Researcher: This site, on an excisionase family DNA-binding protein, mixes hydrophobic side chains with charged ones along a helix. A binder has to cover the former without leaving the latter stripped of water and unpaired.

The target sequence is: MTMTLRAADGRAEIAVTDDESKAAALALKNFPTEAAAEGLVEISVPRELVDLVHMVLHAASRGEQLTIGSMPDELSTSVAADQLGISRPTLMKLIENGELDAHKVGTHTRIKTEDVRVFRRARLERQRRAFDELRELEEGLGS

The starting minibinder is: SILKMFEVLIKQLKKLIKKAKREGDKEALKAALKIARRARRNLRREMAARSDETLRGVKDGLRDVHRDLVANDGDEEFAAEFNAAAN

The predicted pose of the binder on its target:
């Protein structure tokens, strides 16, 4: 899953994971290097890149500035918190409670990028489920 | 009481909206807030006419929503307040 950082000034930043980087490398082997003179170009998008492509198209359609960079395998607590859309103190509490794994490199706390991505996906899925359950509950009361 | 459970959930949603850093997350939470307010209003109107079994089902549904909505942000006061309202 692709992670996006957003600043208060409306900038969009897109970072790719190692899995997305590997999928991109494979996709480039067959990717057209020159555009057709006319019309649309059909390309095959690996499933791992669908979310990334959609996010890029969405940001571009809104006129947002895009920054593309690779995501390291491990993140600082500040970067991990930004990726999850929470404060650093909240992140530290999640680590303290055992809800997000972390380890030390010297004196610095590090979190695996894959663990952040999995945690974010699970959190978003639970929120979606909660909204669906709330909607169903409301419909049952309002009929 | 069930109405109190809704009140706690609505407070939780308002706080989550203020804390949300992503525009899409904020928009989704605002939609959920509207639904929660509407559900509470509908329940208040018809609560006396509903069976204990039906009200227990609503209570269980609210527990499911609360559990699934919690973003693990470390705000234990809402969790305790919600559980107290459920009793």
């Amino acid at each position: 899953m692709t992670m996006t950082l957003r600043a208060a000034d409306g900038r969009a930043e897109i970072a790719v994971t190692d899995d997305e980087s590997k999928a991109a490398a494979l996709a480039l082997k067959n990717f057209p290097t020159e555009a057709a003179a006319e019309g649309l170009v059909e390309i095959s998008v690996p499933r791992e890149l669908v979310d990334l492509v959609h996010m890029v198209l969405h940001a571009a359609s809104r006129g947002e500035q895009l920054t593309i960079g690779s995501m390291p395998d491990e993140l600082s607590t500040s970067v991990a918190a930004d990726q999850l859309g929470i404060s650093r103190p909240t992140l530290m509490k999640l680590i303290e409670n055992g809800e997000l794994d972390a380890h030390k490199v010297g004196t610095h706390t590090r979190i695996k990028t894959e663990d952040v991505r999995v945690f974010r996906r699970a959190r978003l899925e639970r929120q979606r489920r909660a909204f669906d359950e709330l909607r169903e509950l409301e419909e049952g009361l309002g009929s | 009481s069930i109405l109190k459970m809704f009140e706690v959930l609505i407070k939780q949603l308002k706080k989550l909206i203020k804390k949300a850093k992503r525009e899409g997350d904020k928009e989704a939470l605002k939609a959920a807030l509207k639904i929660a307010r509407r559900a509470r209003r509908n329940l208040r109107r018809e609560m006396a006419a509903r069976s204990d079994e039906t009200l227990r089902g609503v209570k269980d549904g609210l527990r499911d929503v609360h559990r699934d909505l919690v973003a693990n942000d470390g705000d234990e006061e809402f969790a305790a307040e919600f559980n107290a309202a459920a009793n």

Modeller: The structures here are computed, so every effect on binding is a prediction rather than a measurement. The binder meets the target mainly through its second and third helices. Each design edits the parent, meaning the best binder so far, and is compared with it.

Researcher: Is A32I likely to make the binder stickier toward the target?

Modeller: Yes, likely stickier, and this design becomes the parent. Ala32, in the binder's second helix, already rests against target Phe131. Isoleucine keeps that contact and probably covers the ring better with its larger hydrophobic surface. Binder Ala31 and Ile35 now meet the ring in place of Ala28 and Leu29, and binder Asp25 gains a salt bridge to target Arg120.

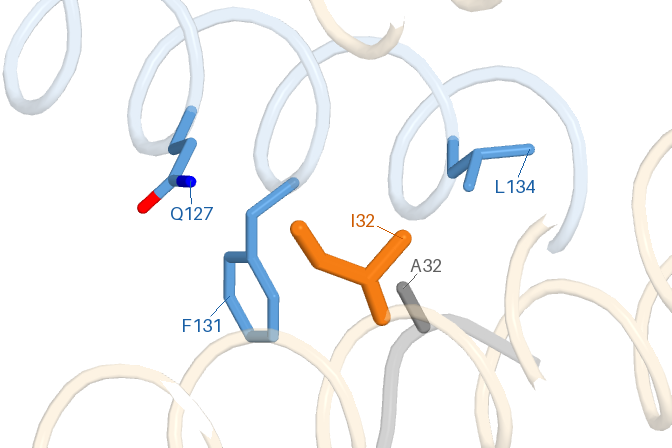
A32I with target Gln127, Phe131 and Leu134, showing the old side chain in gray, the new in orange and target residues in blue. The close-ups each come from a single predicted structure, whose polar contacts are dashed; the text counts only contacts that most of the models share.

Researcher: How does predicted affinity change with L62F and V65F?

Modeller: It falls sharply. In the parent's third helix, Leu62 lies against target Leu137, and Val65 against target Glu133 and Leu134. The variant has no reliable modelled placement. Two aromatic rings may overcrowd this face, though neither can be blamed alone.

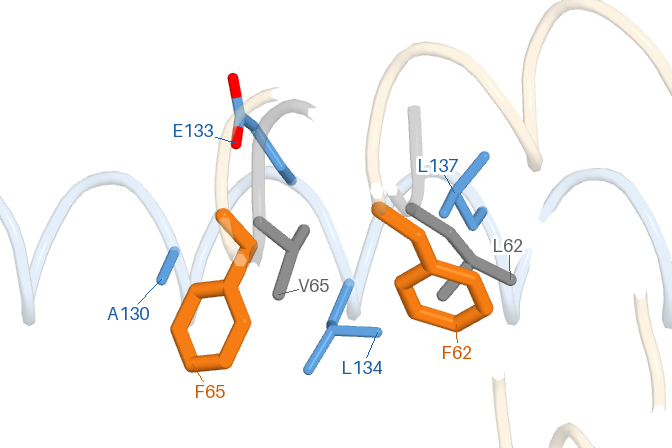
L62F and V65F laid onto the parent's pose, with target Ala130, Glu133, Leu134 and Leu137.

Researcher: Can a design with A39S and N72D out-bind the parent?

Modeller: No, it is predicted to fall short. Binder Ala39, in the second helix, sits against target Glu138, whereas serine only grazes it and nearby leucines. In the third helix, Asp72 turns a hydrogen bond with target Arg126 into a salt bridge. A hydroxyl near leucines may cost more than that bridge returns, but the two effects are not separated.

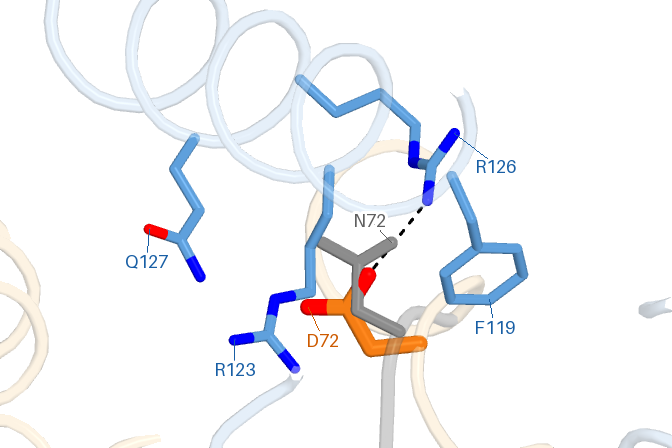
N72D with target Phe119, Arg123, Arg126 and Gln127.

Researcher: Are I32K and V58F likely to make it stickier?

Modeller: No, likely far less sticky, and the bound arrangement becomes uncertain. The parent's Ile32 covers target Phe131, and its Val58, in the third helix, meets target Leu137. Lysine brings charge to one hydrophobic contact and phenylalanine brings bulk to the other, so either could be responsible.

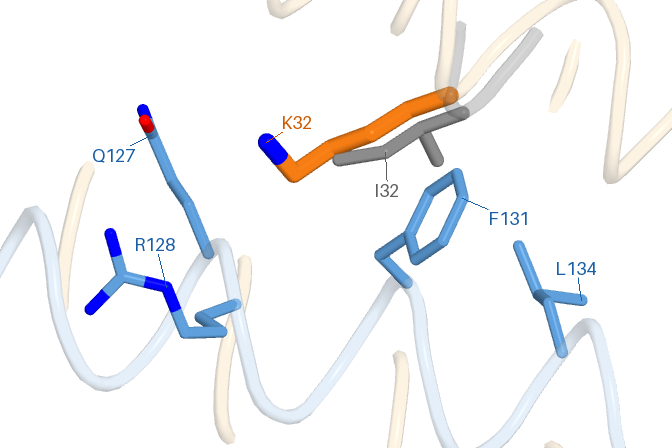
I32K laid onto the parent's pose, with target Gln127, Arg128, Phe131 and Leu134.

Researcher: Describe the change in predicted affinity from V65E and D73E.

Modeller: Predicted affinity falls. Both edits are in the third helix. Glu65 retains valine's contact with target Leu134 but puts a negative charge beside target Glu133, so repulsion is a plausible cause. Binder position 73 only skims the target with either side chain, which makes it the less likely contributor.

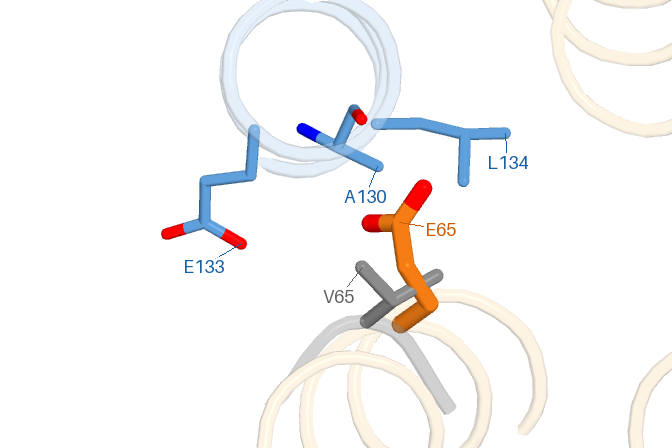
V65E with target Ala130, Glu133 and Leu134.

Researcher: Can N42L with D68E out-bind the parent?

Modeller: No, the prediction is about a tie, so neither edit is kept. In the second helix, Leu42 trades asparagine's hydrogen bond to the backbone of target Glu138 for packing against that residue. In the third, Glu68 preserves aspartate's salt bridge to target Arg129. The edits may each be neutral, or they may cancel.

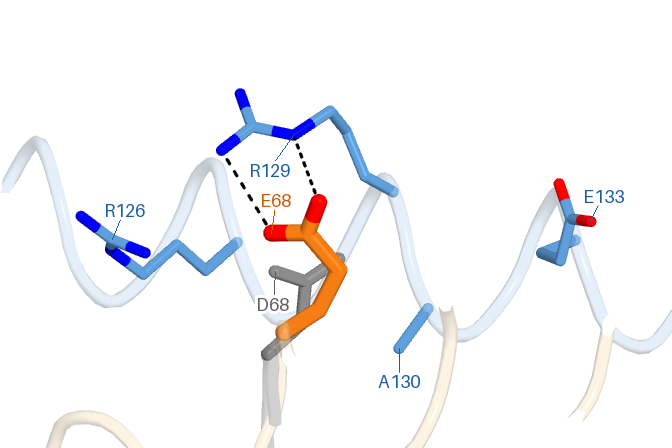
D68E with target Arg126, Arg129, Ala130 and Glu133.

Researcher: Is I35Y with D68E likely to give a stickier binder?

Modeller: No, likely a much less sticky one, with no dependable pose. Binder Ile35, in the second helix, nestles among target Phe131, Leu134, Arg135 and Glu138, where tyrosine's long ring may not fit. D68E, at the bridge to target Arg129, also appears in the preceding tie, so suspicion falls on tyrosine without proof.

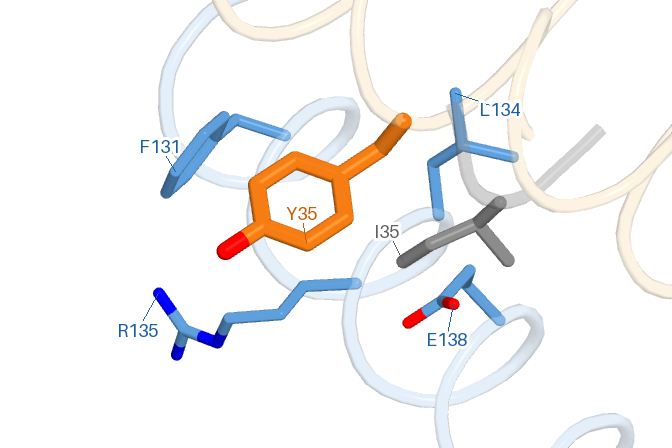
I35Y with target Phe131, Leu134, Arg135 and Glu138.

Researcher: What do G61P and L69D do to predicted affinity?

Modeller: It drops steeply, and the binder cannot be placed with confidence. In the parent's third helix, Gly61 brushes target Leu137 and Leu69 rests on target Ala130. Proline lacks the backbone hydrogen a helix needs, while aspartate puts charge at a nonpolar contact. Either could disrupt this face.

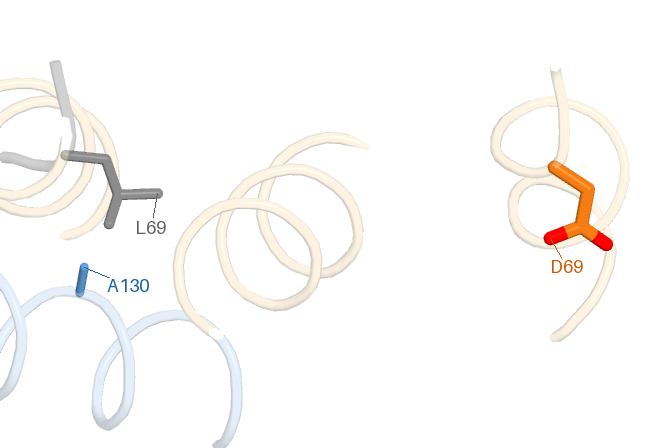
L69D laid onto the parent's pose, with target Ala130.

Researcher: Can the variant with N42H and R50Q out-bind the parent?

Modeller: Yes, it is predicted to, and both edits carry forward. Binder His42 keeps asparagine's hydrogen bond to the backbone of target Glu138, adding bonds to that residue's side chain and the backbone of target Gly142. In the following loop, Gln50 loses arginine's bond to target Gly140, but keeps the one to Leu141 and now lies against that leucine. Histidine's ability to both pack and hydrogen-bond may suit the end of the target helix, although the gain belongs to the pair.

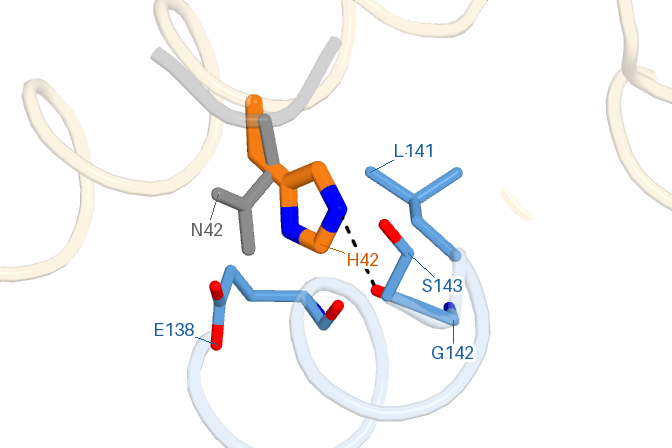
N42H with target Glu138, Leu141, Gly142 and Ser143.

Researcher: Are R22F and N72E likely to make the binder stickier?

Modeller: Yes, likely stickier, and this is the new parent. Binder Arg22, in a loop, bonds to the backbone of target Gln83 but sits near the like-charged target Arg120. Phenylalanine removes that charge and spreads across target Arg6, Gln83, Leu84 and Gly85. Binder Glu72 replaces hydrogen bonds to target Glu99 and Arg126 with salt bridges to Arg123 and Arg126. Both edits plausibly suit an arginine-rich surface.

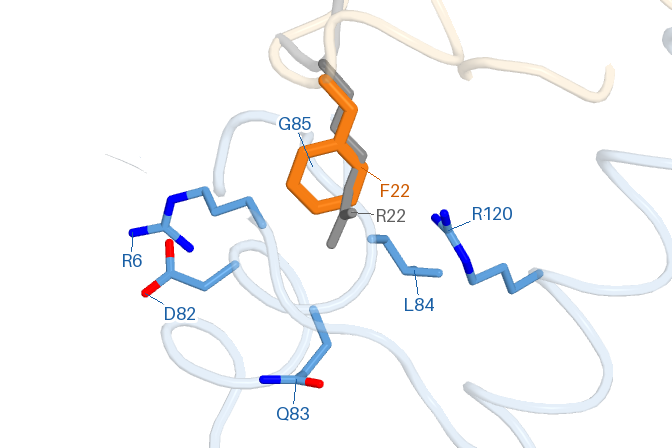
R22F with target Arg6, Asp82, Gln83, Leu84, Gly85 and Arg120.

Researcher: How does predicted affinity respond to R38V?

Modeller: It holds about steady, and the parent stays. Arg38, in the binder's second helix, hardly reaches target Glu138 in this parent. Valine makes closer contact, while binder Glu72 loses its bridge to target Arg126. Arginine appears dispensable here.

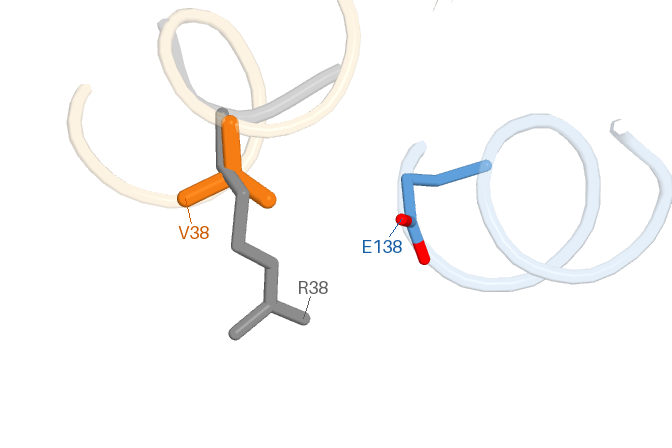
R38V with target Glu138.

Researcher: Can the A31G variant out-bind the parent?

Modeller: No, it roughly ties in the predictions and is not kept. Ala31, in the second helix, touches target Phe131, and glycine nearly gives up that contact. The methyl group seems to add little, perhaps because binder Ile32 and Ile35 already cover the ring.

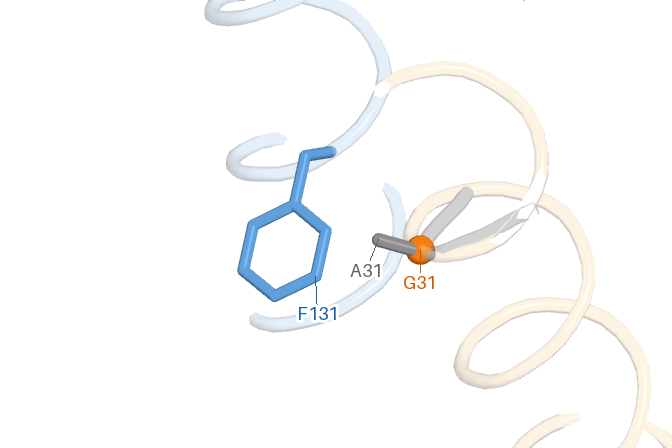
A31G with target Phe131.

Researcher: Is F22R likely to make it stickier?

Modeller: No, likely less sticky. Arginine bonds to the backbones of target Asp82 and Gln83, but loses most of the ring's packing and again approaches target Arg120. Because binder Glu72 stays, this reversal isolates a predicted benefit of Phe22, whether from packing, relief of repulsion or both.

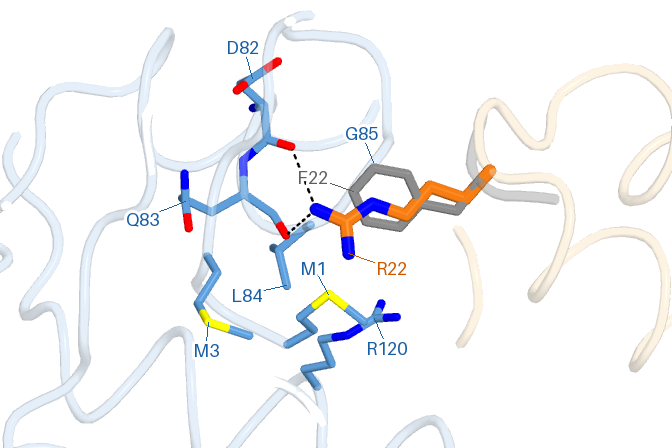
F22R with target residues including Asp82, Gln83, Leu84, Gly85 and Arg120.

Researcher: Describe the effect of A31V and E72D on predicted affinity.

Modeller: Predicted affinity falls. Binder Val31 meets target Phe131 as alanine does. The shorter Asp72 retains the bridge to target Arg126, but touches Arg123 without pairing with its charge. Reduced reach could explain the loss, as could added bulk at binder position 31.

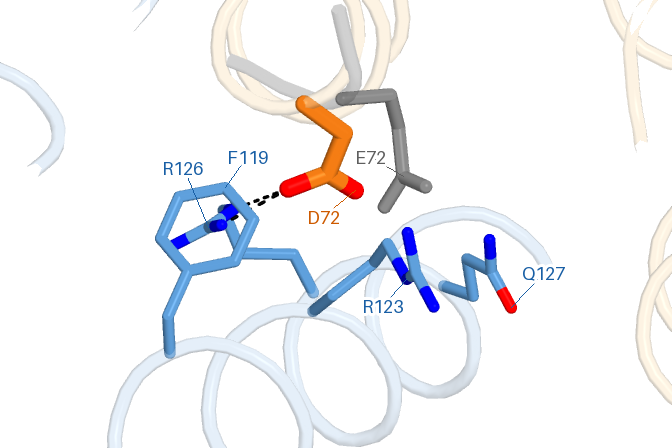
E72D with target Phe119, Arg123, Arg126 and Gln127.

Researcher: Can I32W out-bind the parent?

Modeller: No, it is predicted to fall far short. Binder Ile32 fits against target Gln127, Ala130 and Phe131. Tryptophan exchanges the Ala130 contact for one with target Arg128, and the binder shifts. Despite new contacts elsewhere, binder Lys21 loses its backbone hydrogen bond to target Gly85, and Phe22 leaves target Leu84. The indole is probably too large for the original fit.

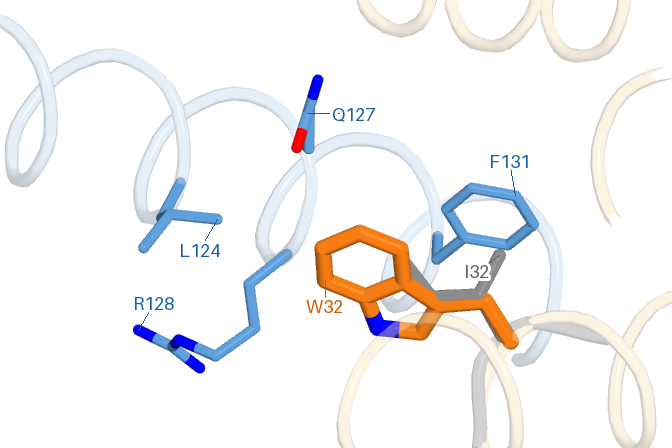
I32W with the parent laid onto the new pose, beside target Leu124, Gln127, Arg128 and Phe131.

Researcher: Is L43I likely to make the binder stickier?

Modeller: No, likely less sticky. Both side chains reach target Leu141 from the second helix, so that contact does not explain it. Branching nearer the backbone may nudge the helix, since binder Ala39, His42 and Glu46 lose contacts with target Glu138, Gly142 and Ser143, respectively.

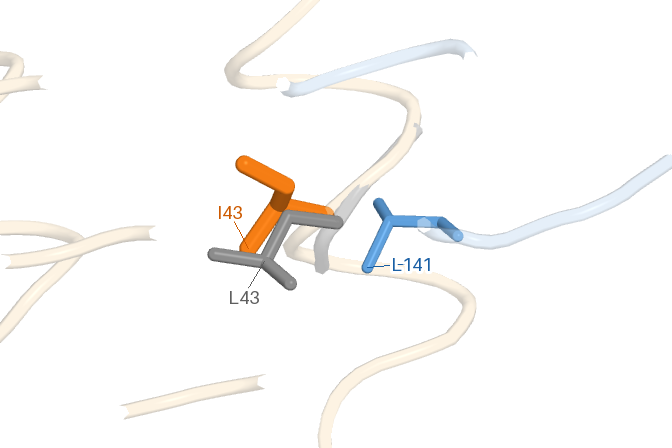
L43I with target Leu141.

Researcher: What happens to predicted affinity with F22L and E72D?

Modeller: It falls. Binder Leu22 touches target Gly85 and Arg120 but lacks the ring's contacts with Arg6, Gln83 and Leu84, and binder Lys21 loses its backbone bond to the target. Asp72 keeps both salt bridges this time, so short reach cannot be a general explanation for aspartate. Poorer loop packing is plausible, though not isolated.

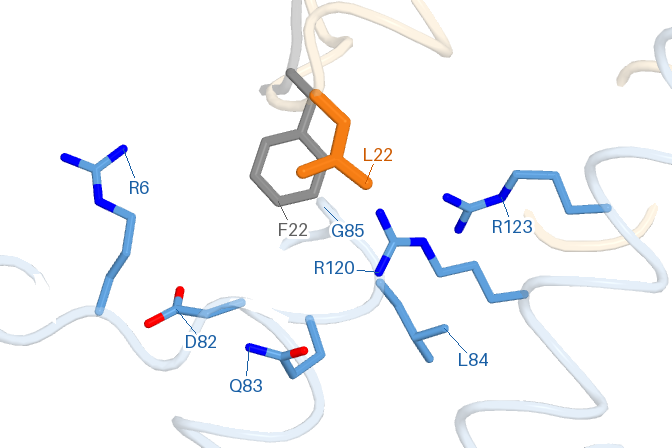
F22L with target residues including Arg6, Gln83, Leu84, Gly85 and Arg120.

Researcher: Can the E76D variant out-bind the parent?

Modeller: No, it is predicted to be about level, and the parent stays. Binder Glu76, in a loop, only brushes target Asn97, and aspartate makes no lasting contact. There is probably little to lose there.

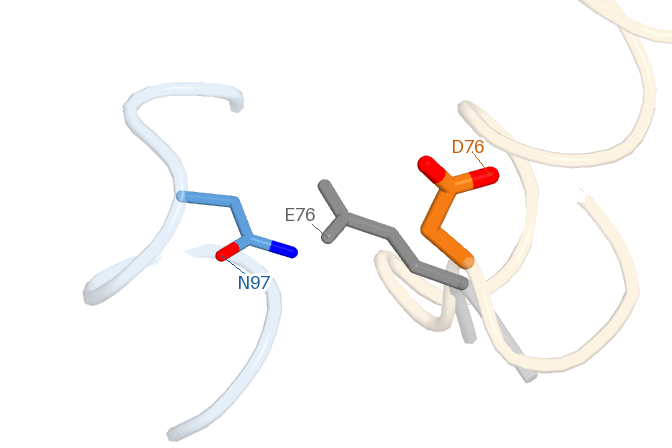
E76D with target Asn97.

Researcher: Which design is best overall?

Modeller: The one carrying R22F, A32I, N42H, R50Q and N72E. It is predicted to bind far better than the starting design, with a confidently modelled interface.

Its sequence is: SILKMFEVLIKQLKKLIKKAKFEGDKEALKAILKIARRARRHLRREMAAQSDETLRGVKDGLRDVHRDLVAEDGDEEFAAEFNAAAN

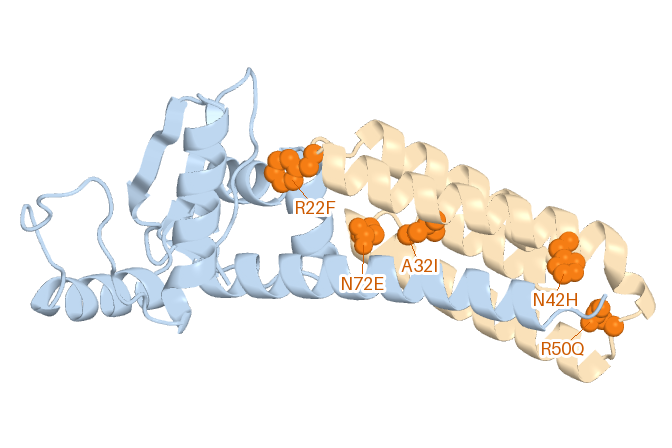
The final complex, with the target pale blue, the binder pale orange and side chains that differ from the start as orange spheres.

Researcher: What does this target want from a binder?

Modeller: The predictions favor medium-sized aliphatic side chains along the target's Phe131, Leu134, Leu137 and Leu141. Binder Ile32, Ile35, Leu43, Leu62 and Val65 supply them. Shape matters too: single edits favor isoleucine over alanine or tryptophan at 32, and leucine over isoleucine at 43.

Around that core, they favor binder Phe22 against the target's Gln83 to Gly85 stretch, and acids at binder 68 and 72 facing target Arg123, Arg126 and Arg129. Binder His42 and Gln50 offer hydrogen bonds at the end of the target helix, although their support, like that for Glu72, comes only from paired edits. Binder positions 38 and 76 tolerate the edits tried, and 31 tolerates glycine.

The predictions disfavor arginine at binder 22 and tryptophan at 32. With less certainty about individual edits, they also argue against other large rings in the core, charges at 32, 65 or 69, and proline within the third helix.